# Shaping a minibinder against a bacterial monooxygenase

The starting design is an 87-residue minibinder that lays two helices and their connecting loop against the antibiotic biosynthesis monooxygenase of Silicimonas algicola. All structures and outcomes here come from computation, not from measurement.

Target sequence: MTSSFRIDRFKFPAEHRTALLEAVAATHEVLRTQSGFLRDMIAERTHADGRIEVQTMVEWDATADIPAIKARVKEAQRARAFDTAAALASWGAEADLGWWSEVQTPS

Starting binder: SNETERERLRREIERVIEELQLKFGQLNGLIQVLYNDPYGPGIKERENETEEDREERERIIRMIEEVIREIPVVIQQLIDLLIQYFS

Co-folded model of the target and the binder:
């Protein structure tokens, strides 16, 4: 059985760096407690136009209950009054959000 | 002087270009949330959707519609400024 990955990319004005990273960190704290969590990564780069890009990754074991994990993230967001759609819109954040399957390359 | 006015127009053009970039970023981000955040591309499984989930989805769609309506306005502002700058 193979892992799955949640990989998100956000590109946004640099002035929103702290707020975006705080929101990502809060979500990743929840994810790290979930059954099936394997590892995560948060990385950034600065583009020539001065905007920042943040890429996040979370690797899940094949046994992870992704629908239940999404529900727990939503619950945690409600508890801290965080609205993802409003935040991304207010930041002017371009996003690429997705689920990926692990590929095993032959050798 | 003409150079002062052209410099003012140039700064305004730059500001409007930045606003347009912000609008496209907002649009992209909202579409991504609609398809890929907690309520993901569940285009088929509406039967399991709670009332709160449906209201959230409809709210996000209204936010997208508002941004879409704003984009042509910003584009027209840019066009008008460019015509004035090069006239």
């Amino acid at each position: 059985m193979t892992s799955s990955f949640r990989i998100d990319r956000f590109k946004f004005p640099a002035e929103h760096r702290t707020a975006l990273l705080e929101a990502v960190a809060a979500t990743h704290e929840v994810l790290r407690t979930q059954s099936g969590f394997l590892r995560d990564m948060i990385a950034e780069r600065t583009h020539a136009d001065g905007r920042i890009e943040v890429q996040t990754m979370v690797e899940w074991d094949a046994t992870a209950d992704i629908p239940a994990i999404k529900a727990r993230v939503k619950e945690a967001q409600r508890a801290r009054a965080f609205d993802t759609a409003a935040a991304l819109a207010s930041w002017g954040a371009e996003a690429d959000l997705g689920w990926w399957s692990e590929v095993q390359t032959p050798s | 002087s003409n150079e002062t006015e052209r410099e003012r127009l140039r700064r305004e053009i730059e500001r409007v270009i930045e606003e347009l970039q912000l609008k496209f970023g907002q649009l992209n981000g909202l579409i991504q949330v609609l398809y890929n955040d907690p309520y993901g591309p569940g285009i088929k499984e509406r039967e399991n959707e709670t009332e709160e989930d449906r209201e959230e989805r409809e709210r996000i769609i209204r936010m997208i519609e508002e941004v879409i309506r704003e984009i042509p306005v910003v584009i027209q502002q840019l066009i008008d400024l460019l015509i004035q700058y090069f006239s």

The binder's first helix runs along the target's Ala89, Gly92 and Glu94–Leu97 strand, where binder Gln26, Asn28, Gln32 and the loop residue Asn36 hydrogen-bond to backbone. Binder Leu30, Val33, Ile60 and Met63 gather around target Ala85, while the second helix forms salt bridges with target Lys74, Arg78 and Asp83.

Each variant is compared with its parent, the best design so far.

## Variant 1

With N28S and Q32S, is predicted binding tightened or loosened?

Result: Seemingly neither, so the parent stays. Binder Ser28 keeps asparagine's contact with target Glu94 and its hydrogen bond to the Ala95 backbone. Ser32 bonds to that backbone too, whereas Gln32 reached target Leu97's. Small polar side chains appear able to serve this strand.

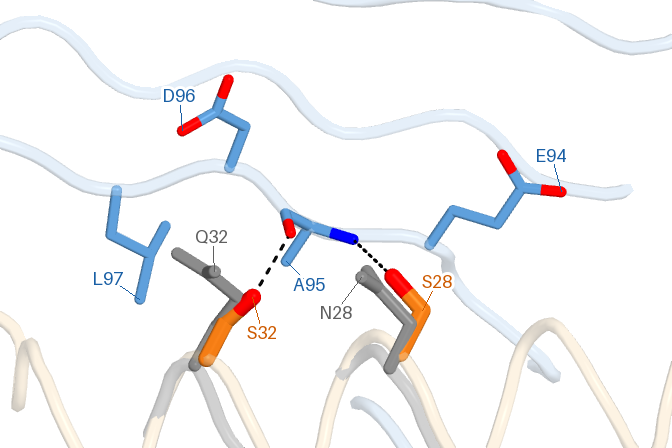
N28S and Q32S beside target Glu94 to Leu97, with old side chains gray, new ones orange and target residues blue. Only one of the repeated predictions is pictured each time, with dashes for its possible hydrogen bonds; the text goes by what most predictions agree on, which may be fewer bonds.

## Variant 2

Would Q32A with D53E be predicted to mature affinity?

Result: Yes, and this becomes the parent. Binder Ala32 still rests on target Ala95 and Leu97, giving up glutamine's backbone hydrogen bond and its contact with Asp96. Binder position 53 has no lasting target contact either way. A compact nonpolar group may suit the strand, though the pair shares the credit.

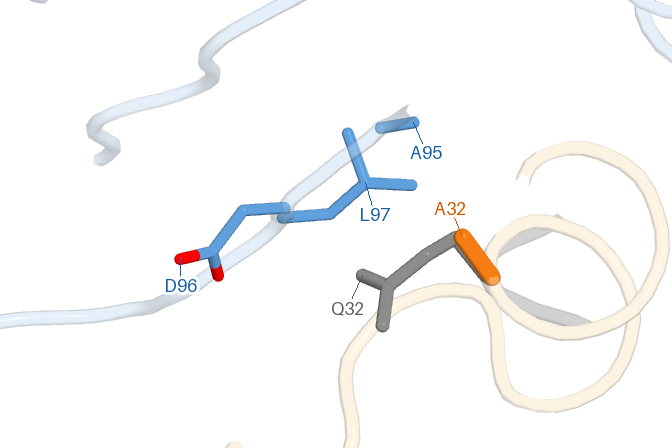
Q32A beside target Ala95, Asp96 and Leu97.

## Variant 3

How should E45K rank against the parent in predicted binding?

Result: Above it, and the mutation is carried forward. Neither side chain at this loop position holds on to the target. Elsewhere, binder Pro41 and the Asp37 backbone engage target Trp99, and binder Asn36 bonds to target Arg6 through its side chain instead of its backbone. The charge reversal may act indirectly, by resettling the loop.

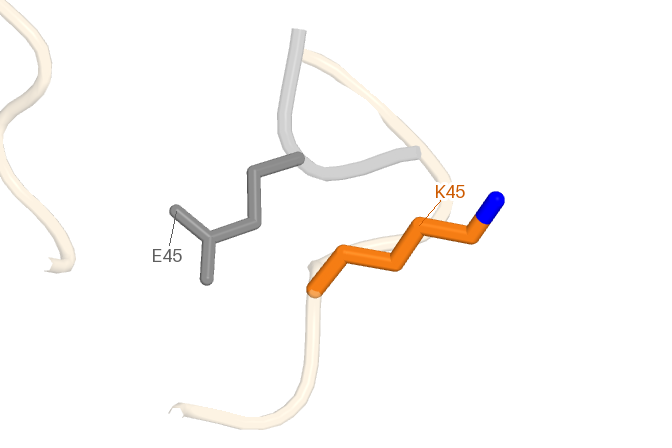
E45K, with the old binder laid onto the new pose and no target residue close enough to draw.

## Variant 4

Does D37Y tighten or loosen modelled binding?

Result: It looks looser, so the parent stays. Binder Asp37 lay against target Trp99 and made a backbone hydrogen bond to it; Tyr37 leans on target Lys74 instead. Binder Pro41 and Ile43 also lose target Trp99 and Pro67, respectively. The ring seems to disturb the loop's seating.

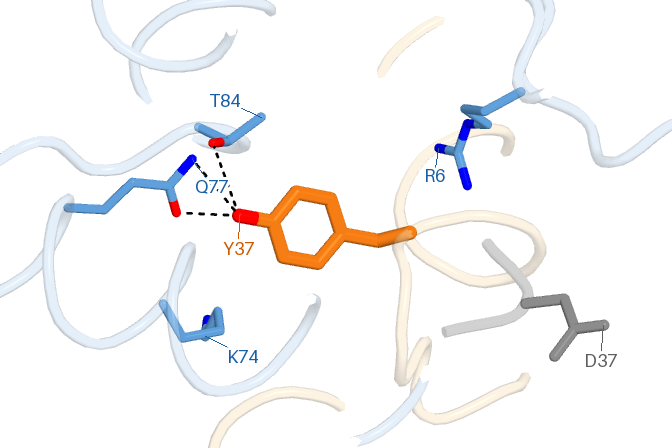
D37Y near target Arg6, Lys74, Gln77 and Thr84, with the old binder laid onto the new pose.

## Variant 5

Is L30W with E52D expected to mature affinity?

Result: No, predicted affinity erodes sharply, and both are dropped. In the parent, binder Leu30 sits on target Ala85 and Ala89, and binder Glu52 pairs with target Arg78. The variant has no reliable placement. Tryptophan may crowd the alanines, or the shorter aspartate may miss the arginine.

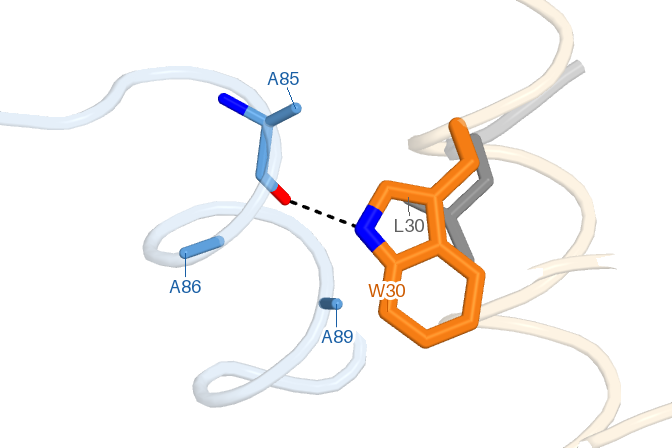
L30W beside target Ala85, Ala86 and Ala89.

## Variant 6

Where should Q26F rank against the parent in computed binding?

Result: Far below, so it is discarded. Binder Gln26 touches target Ala89 and hydrogen-bonds to its backbone, but with phenylalanine no dependable pose emerges. The ring cannot make that bond and may also be too bulky.

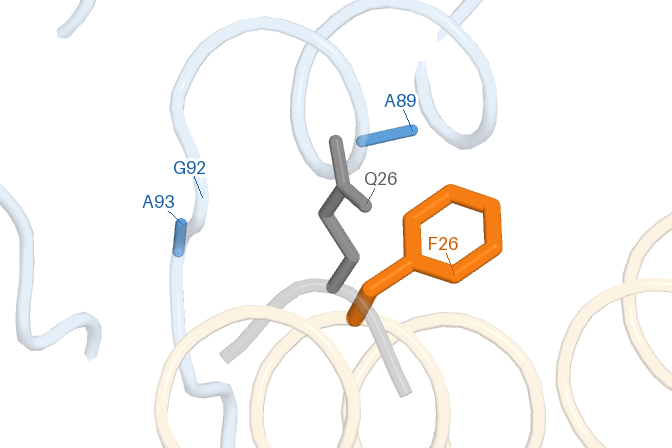
Q26F beside target Ala89, Gly92 and Ala93.

## Variant 7

With Q26L and M63W, does predicted binding tighten or loosen?

Result: It loosens greatly, and neither is kept. Leucine removes the amide that binder Gln26 offers target Ala89, while tryptophan replaces the flexible Met63 over target Ala85 and Ala86. The docking becomes uncertain. A lost hydrogen bond would fit both mutations tried at 26, though bulk at 63 could contribute.

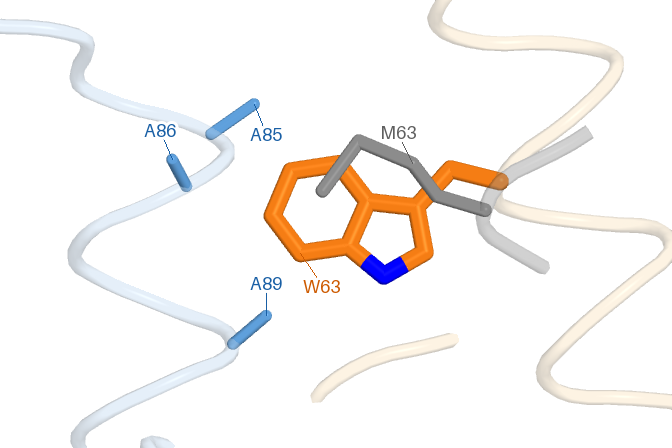
M63W beside target Ala85, Ala86 and Ala89.

## Variant 8

Would N36W count as affinity-maturing in the model?

Result: No, predicted affinity falls, and the parent stands. Binder Trp36 lies against target Arg6 and Leu97 but lacks asparagine's hydrogen bond to Arg6. Binder Ile43 also leaves target Pro67. Added surface apparently does not repay the lost polar link and loop contact.

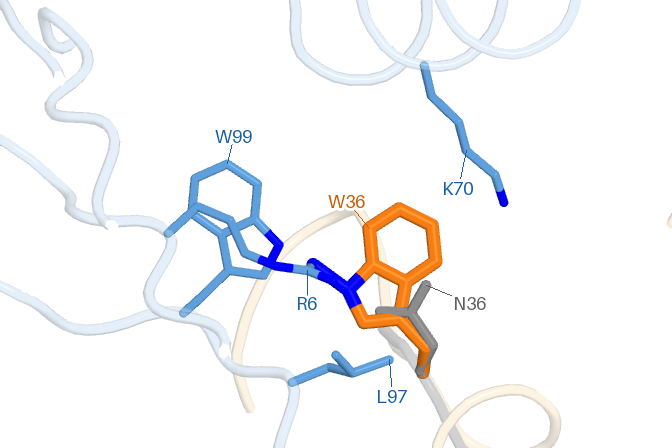
N36W among target Arg6, Lys70, Leu97 and Trp99.

## Variant 9

How should V33M rank against the parent in predicted binding?

Result: About level, so valine stays. Binder Val33 only grazes target Ala85, Leu88 and Leu97, whereas methionine settles against Thr84, Ala85 and Leu88. There seems to be room for a longer, flexible chain, but the contacts do not explain why filling it brings no gain.

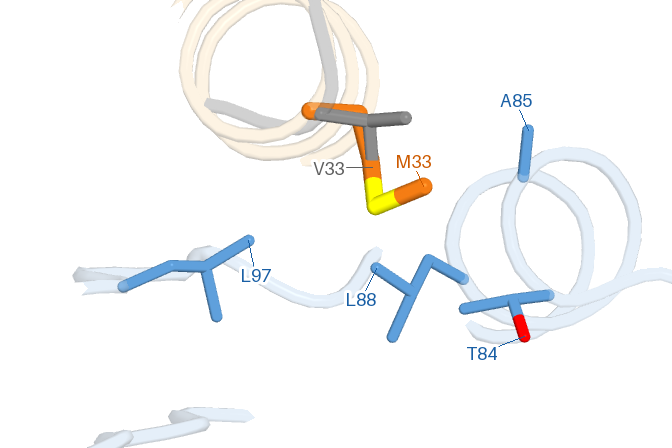
V33M among target Thr84, Ala85, Leu88 and Leu97.

## Variant 10

Do L22H and L30F tighten or loosen computed binding?

Result: They appear to loosen it and are set aside. Binder His22 trades leucine's contact with target Gly92 for hydrogen bonds to Arg51 and Glu94. Binder Phe30 meets target Leu88 and Ala89, leaving Ala85. The pose shifts: binder Gly25 and Gly29 gain backbone bonds to target Ala95, but binder Gln26 loses target Ala89 and binder Asn28 comes off target Glu94. The new bonds seem not to offset those losses, and either mutation could be responsible.

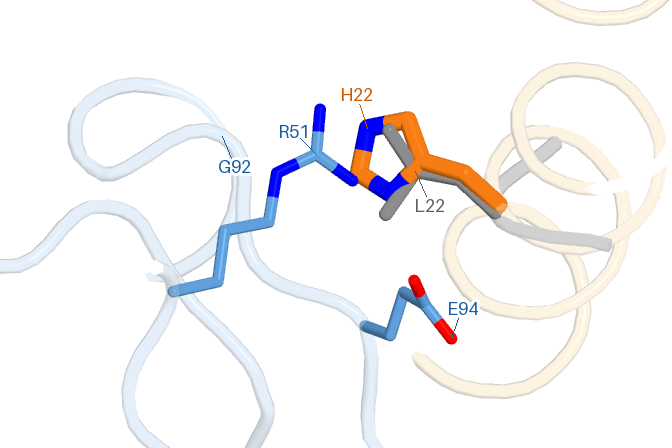
L22H near target Arg51, Gly92 and Glu94, with the old binder laid onto the new pose.

## Variant 11

Would N28E with A32R be expected to mature affinity?

Result: No, predicted affinity drops steeply, and the parent remains. No trustworthy pose is found. Unlike binder Asn28, glutamate cannot donate a side-chain hydrogen bond to the target's Ala95 backbone, and it may repel target Glu94. Arginine brings length and charge where binder Ala32 met target Ala95 and Leu97. Either could spoil the fit.

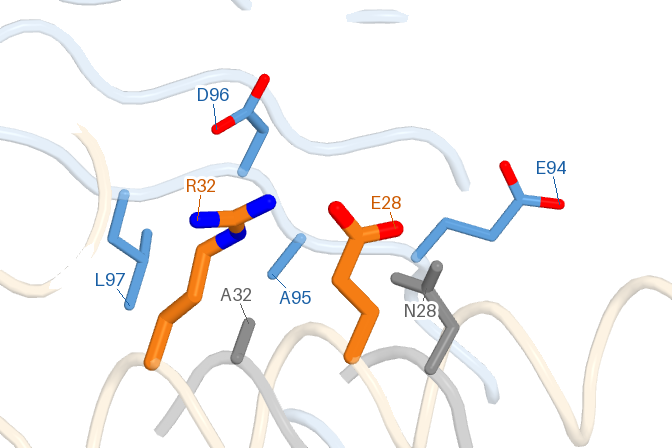
N28E and A32R along target Glu94 to Leu97.

## Variant 12

Where should G29A rank against the parent in modelled binding?

Result: Far below, so glycine stays. Binder Gly29 skims target Leu88 and Ala93–Ala95. The added methyl meets Leu88, and the pose moves. Binder Leu22, Asn36 and Asp37 lose their respective links to target Gly92, Arg6 and Trp99, despite new contacts with target Ala85 and Lys74. The helix probably approaches too closely here to accommodate a side chain.

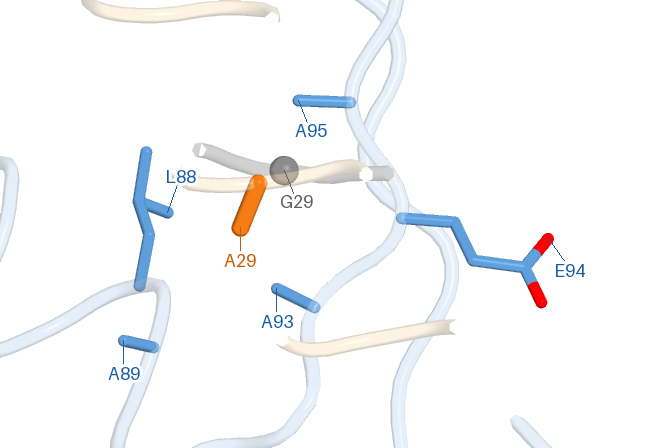
G29A beside target Leu88, Ala89 and Ala93 to Ala95.

## Variant 13

With L22F and F24L, is predicted binding tightened or loosened?

Result: Tightened, by the look of it, giving a new parent. Binder Phe22 keeps leucine's contact with target Gly92 and adds Trp91, while binder position 24 makes no persistent target contact before or after. A flat ring plausibly suits the backbone that glycine exposes, although F24L may also contribute.

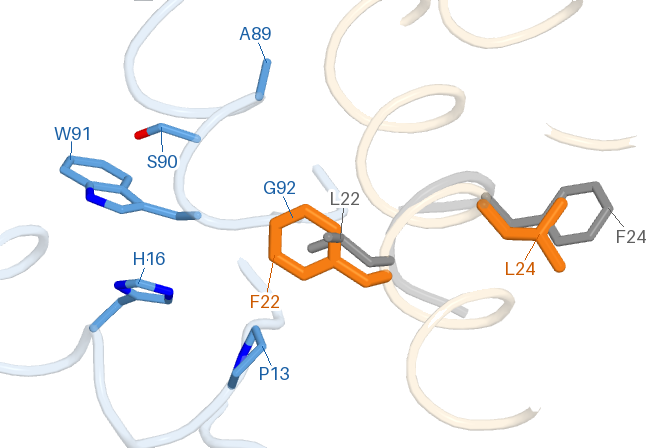
L22F and F24L, with target Pro13, His16 and Ala89 to Gly92.

## Variant 14

Is R59L with I60N predicted to mature affinity?

Result: No, it erodes it, and both are dropped. Binder Leu59 cannot keep arginine's salt bridge to target Asp83, and binder Asn60 only brushes target Ala85, which isoleucine covered. The loop also changes: binder Asp37 pairs with target Arg6, while binder Asn36 and Pro41 lose contacts. Both mutations plausibly mismatch the surface they face.

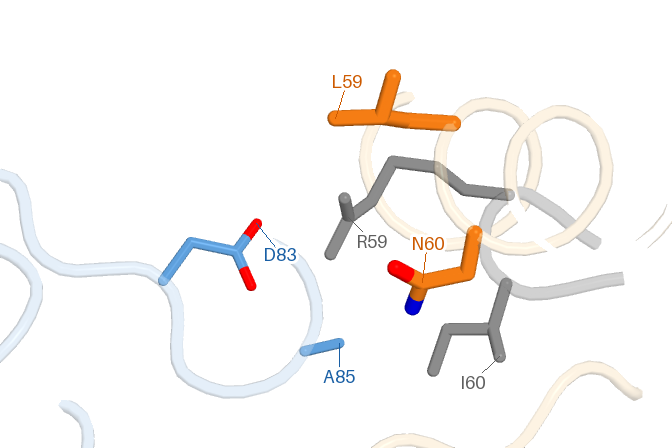
R59L and I60N beside target Asp83 and Ala85.

## Variant 15

How should E18R rank against the parent in computed binding?

Result: Roughly level, and the parent is retained. Neither glutamate nor arginine at this first-helix position engages the target steadily, which may be why reversing the charge matters little.

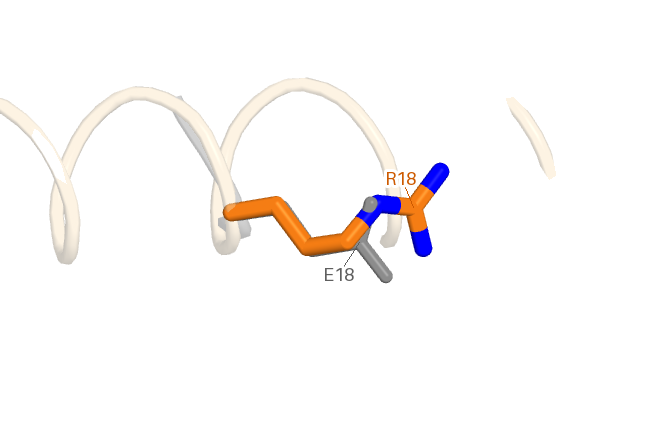
E18R, with no target residue close enough to draw.

## Variant 16

Does A32Q tighten or loosen modelled binding?

Result: It appears to loosen it, so alanine stays. Binder Gln32 regains target Asp96 and the hydrogen bond to Leu97's backbone. However, binder Asn36 returns to bonding target Arg6 through its backbone, and binder Pro41 leaves target Trp99. This single reversal supports alanine's role in variant 2; glutamine's bond may come at the loop's expense.

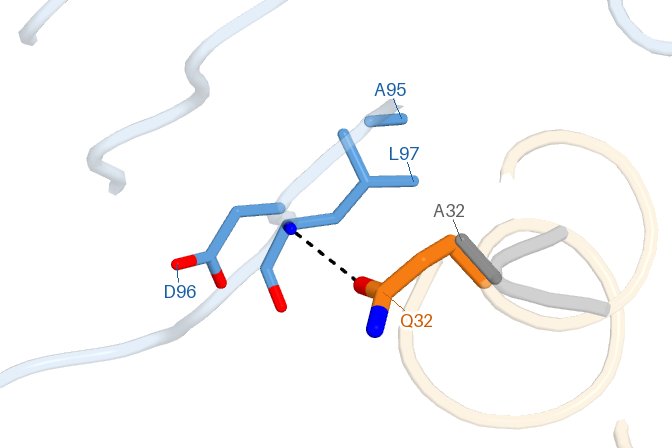
A32Q beside target Ala95, Asp96 and Leu97.

## Variant 17

Would F22Q be expected to mature affinity?

Result: No, predicted affinity suffers heavily, and phenylalanine stays. Binder Phe22 covers target Trp91 and Gly92, whereas glutamine scarcely reaches Gly92. Together with the leucine and histidine designs, this suggests that the site prefers a broad nonpolar side chain.

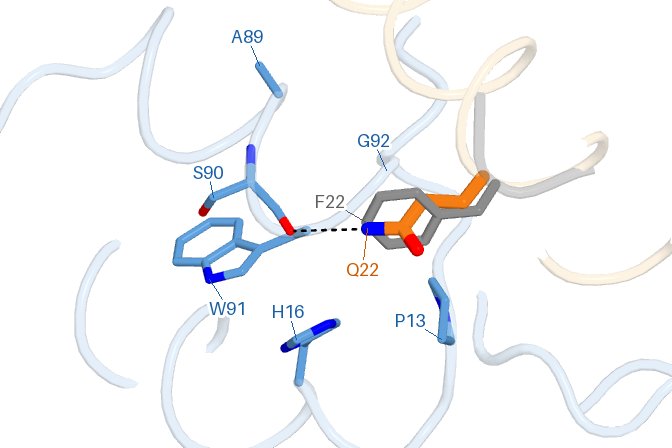
F22Q near target Pro13, His16 and Ala89 to Gly92.

## Variant 18

Where should E18R with E70Q rank against the parent in predicted binding?

Result: About level, so neither is adopted. Both binder positions remain without stable target contacts. Binder Gln21 gains a hydrogen bond to target Asp49 and touches Arg51, with no evident benefit.

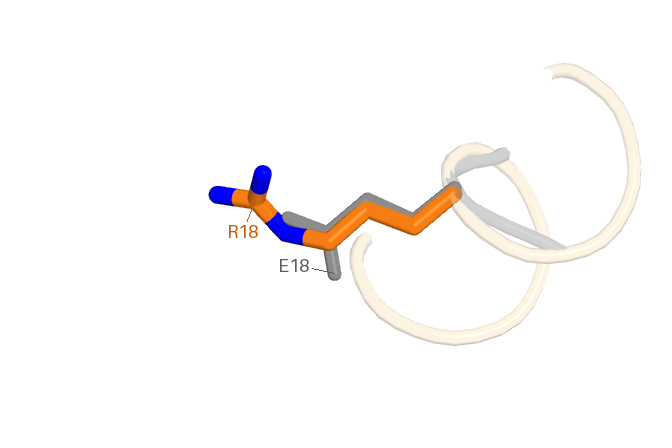
E18R in the double variant, with no target residue near enough to show.

## Variant 19

With E70Q alone, is computed binding tightened or loosened?

Result: Seemingly neither, and the parent stays. Binder position 70, in the second helix, has no regular target partner as glutamate or glutamine, so its charge appears unimportant.

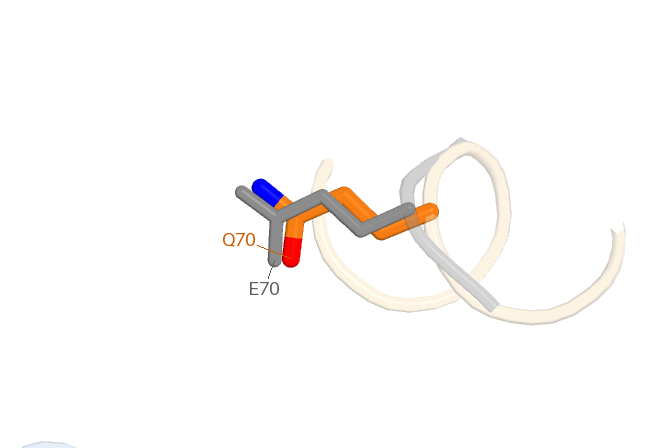
E70Q, with no target residue close enough to draw.

## What this target wants

The best design is variant 13, carrying L22F, F24L, Q32A, E45K and D53E. Its predicted binding is far better than the starting design's, and its interface is modelled with confidence.

Final binder: SNETERERLRREIERVIEELQFKLGQLNGLIAVLYNDPYGPGIKKRENETEEEREERERIIRMIEEVIREIPVVIQQLIDLLIQYFS

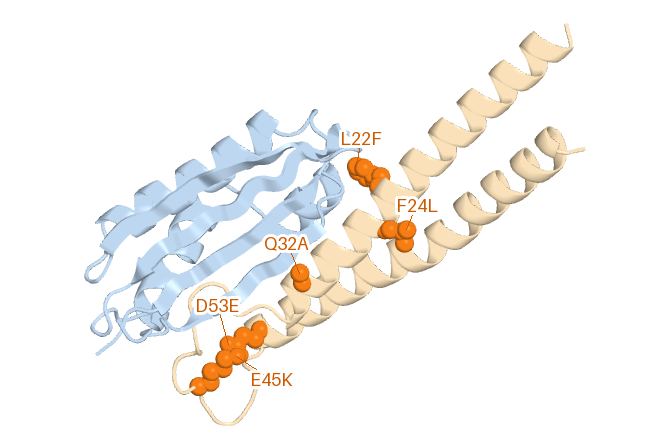
The final complex, with the target pale blue, the binder pale orange and side chains that differ from the start as orange spheres.

Along the binder's first helix, the predictions favor phenylalanine at 22 over target Trp91 and Gly92, glycine at 29, and alanine at 32 against target Ala95 and Leu97. They also favor hydrogen-bond donors facing the target's backbone: Gln26 for Ala89, and a small polar residue at 28 for Ala95.

Around target Ala85, the favored design keeps nonpolar binder Leu30, Ile60 and Met63, flanked by salt bridges from binder Glu52 to target Arg78 and binder Arg59 to target Asp83. These positions were changed only in pairs, so their individual worth is uncertain.

In the binder's loop, the predictions favor Asn36 bonding to target Arg6, with Asp37 and Lys45 in an arrangement that sets Pro41 on target Trp99 and Ile43 on target Pro67.

They argue against any added bulk at binder position 29, glutamine at 22 or 32, and aromatic rings at 26, 36 or 37. Paired mutations also caution against rings at 30 and 63 and charges at 28 and 32. On this target, preserving a close fit appears to matter more than adding contacts.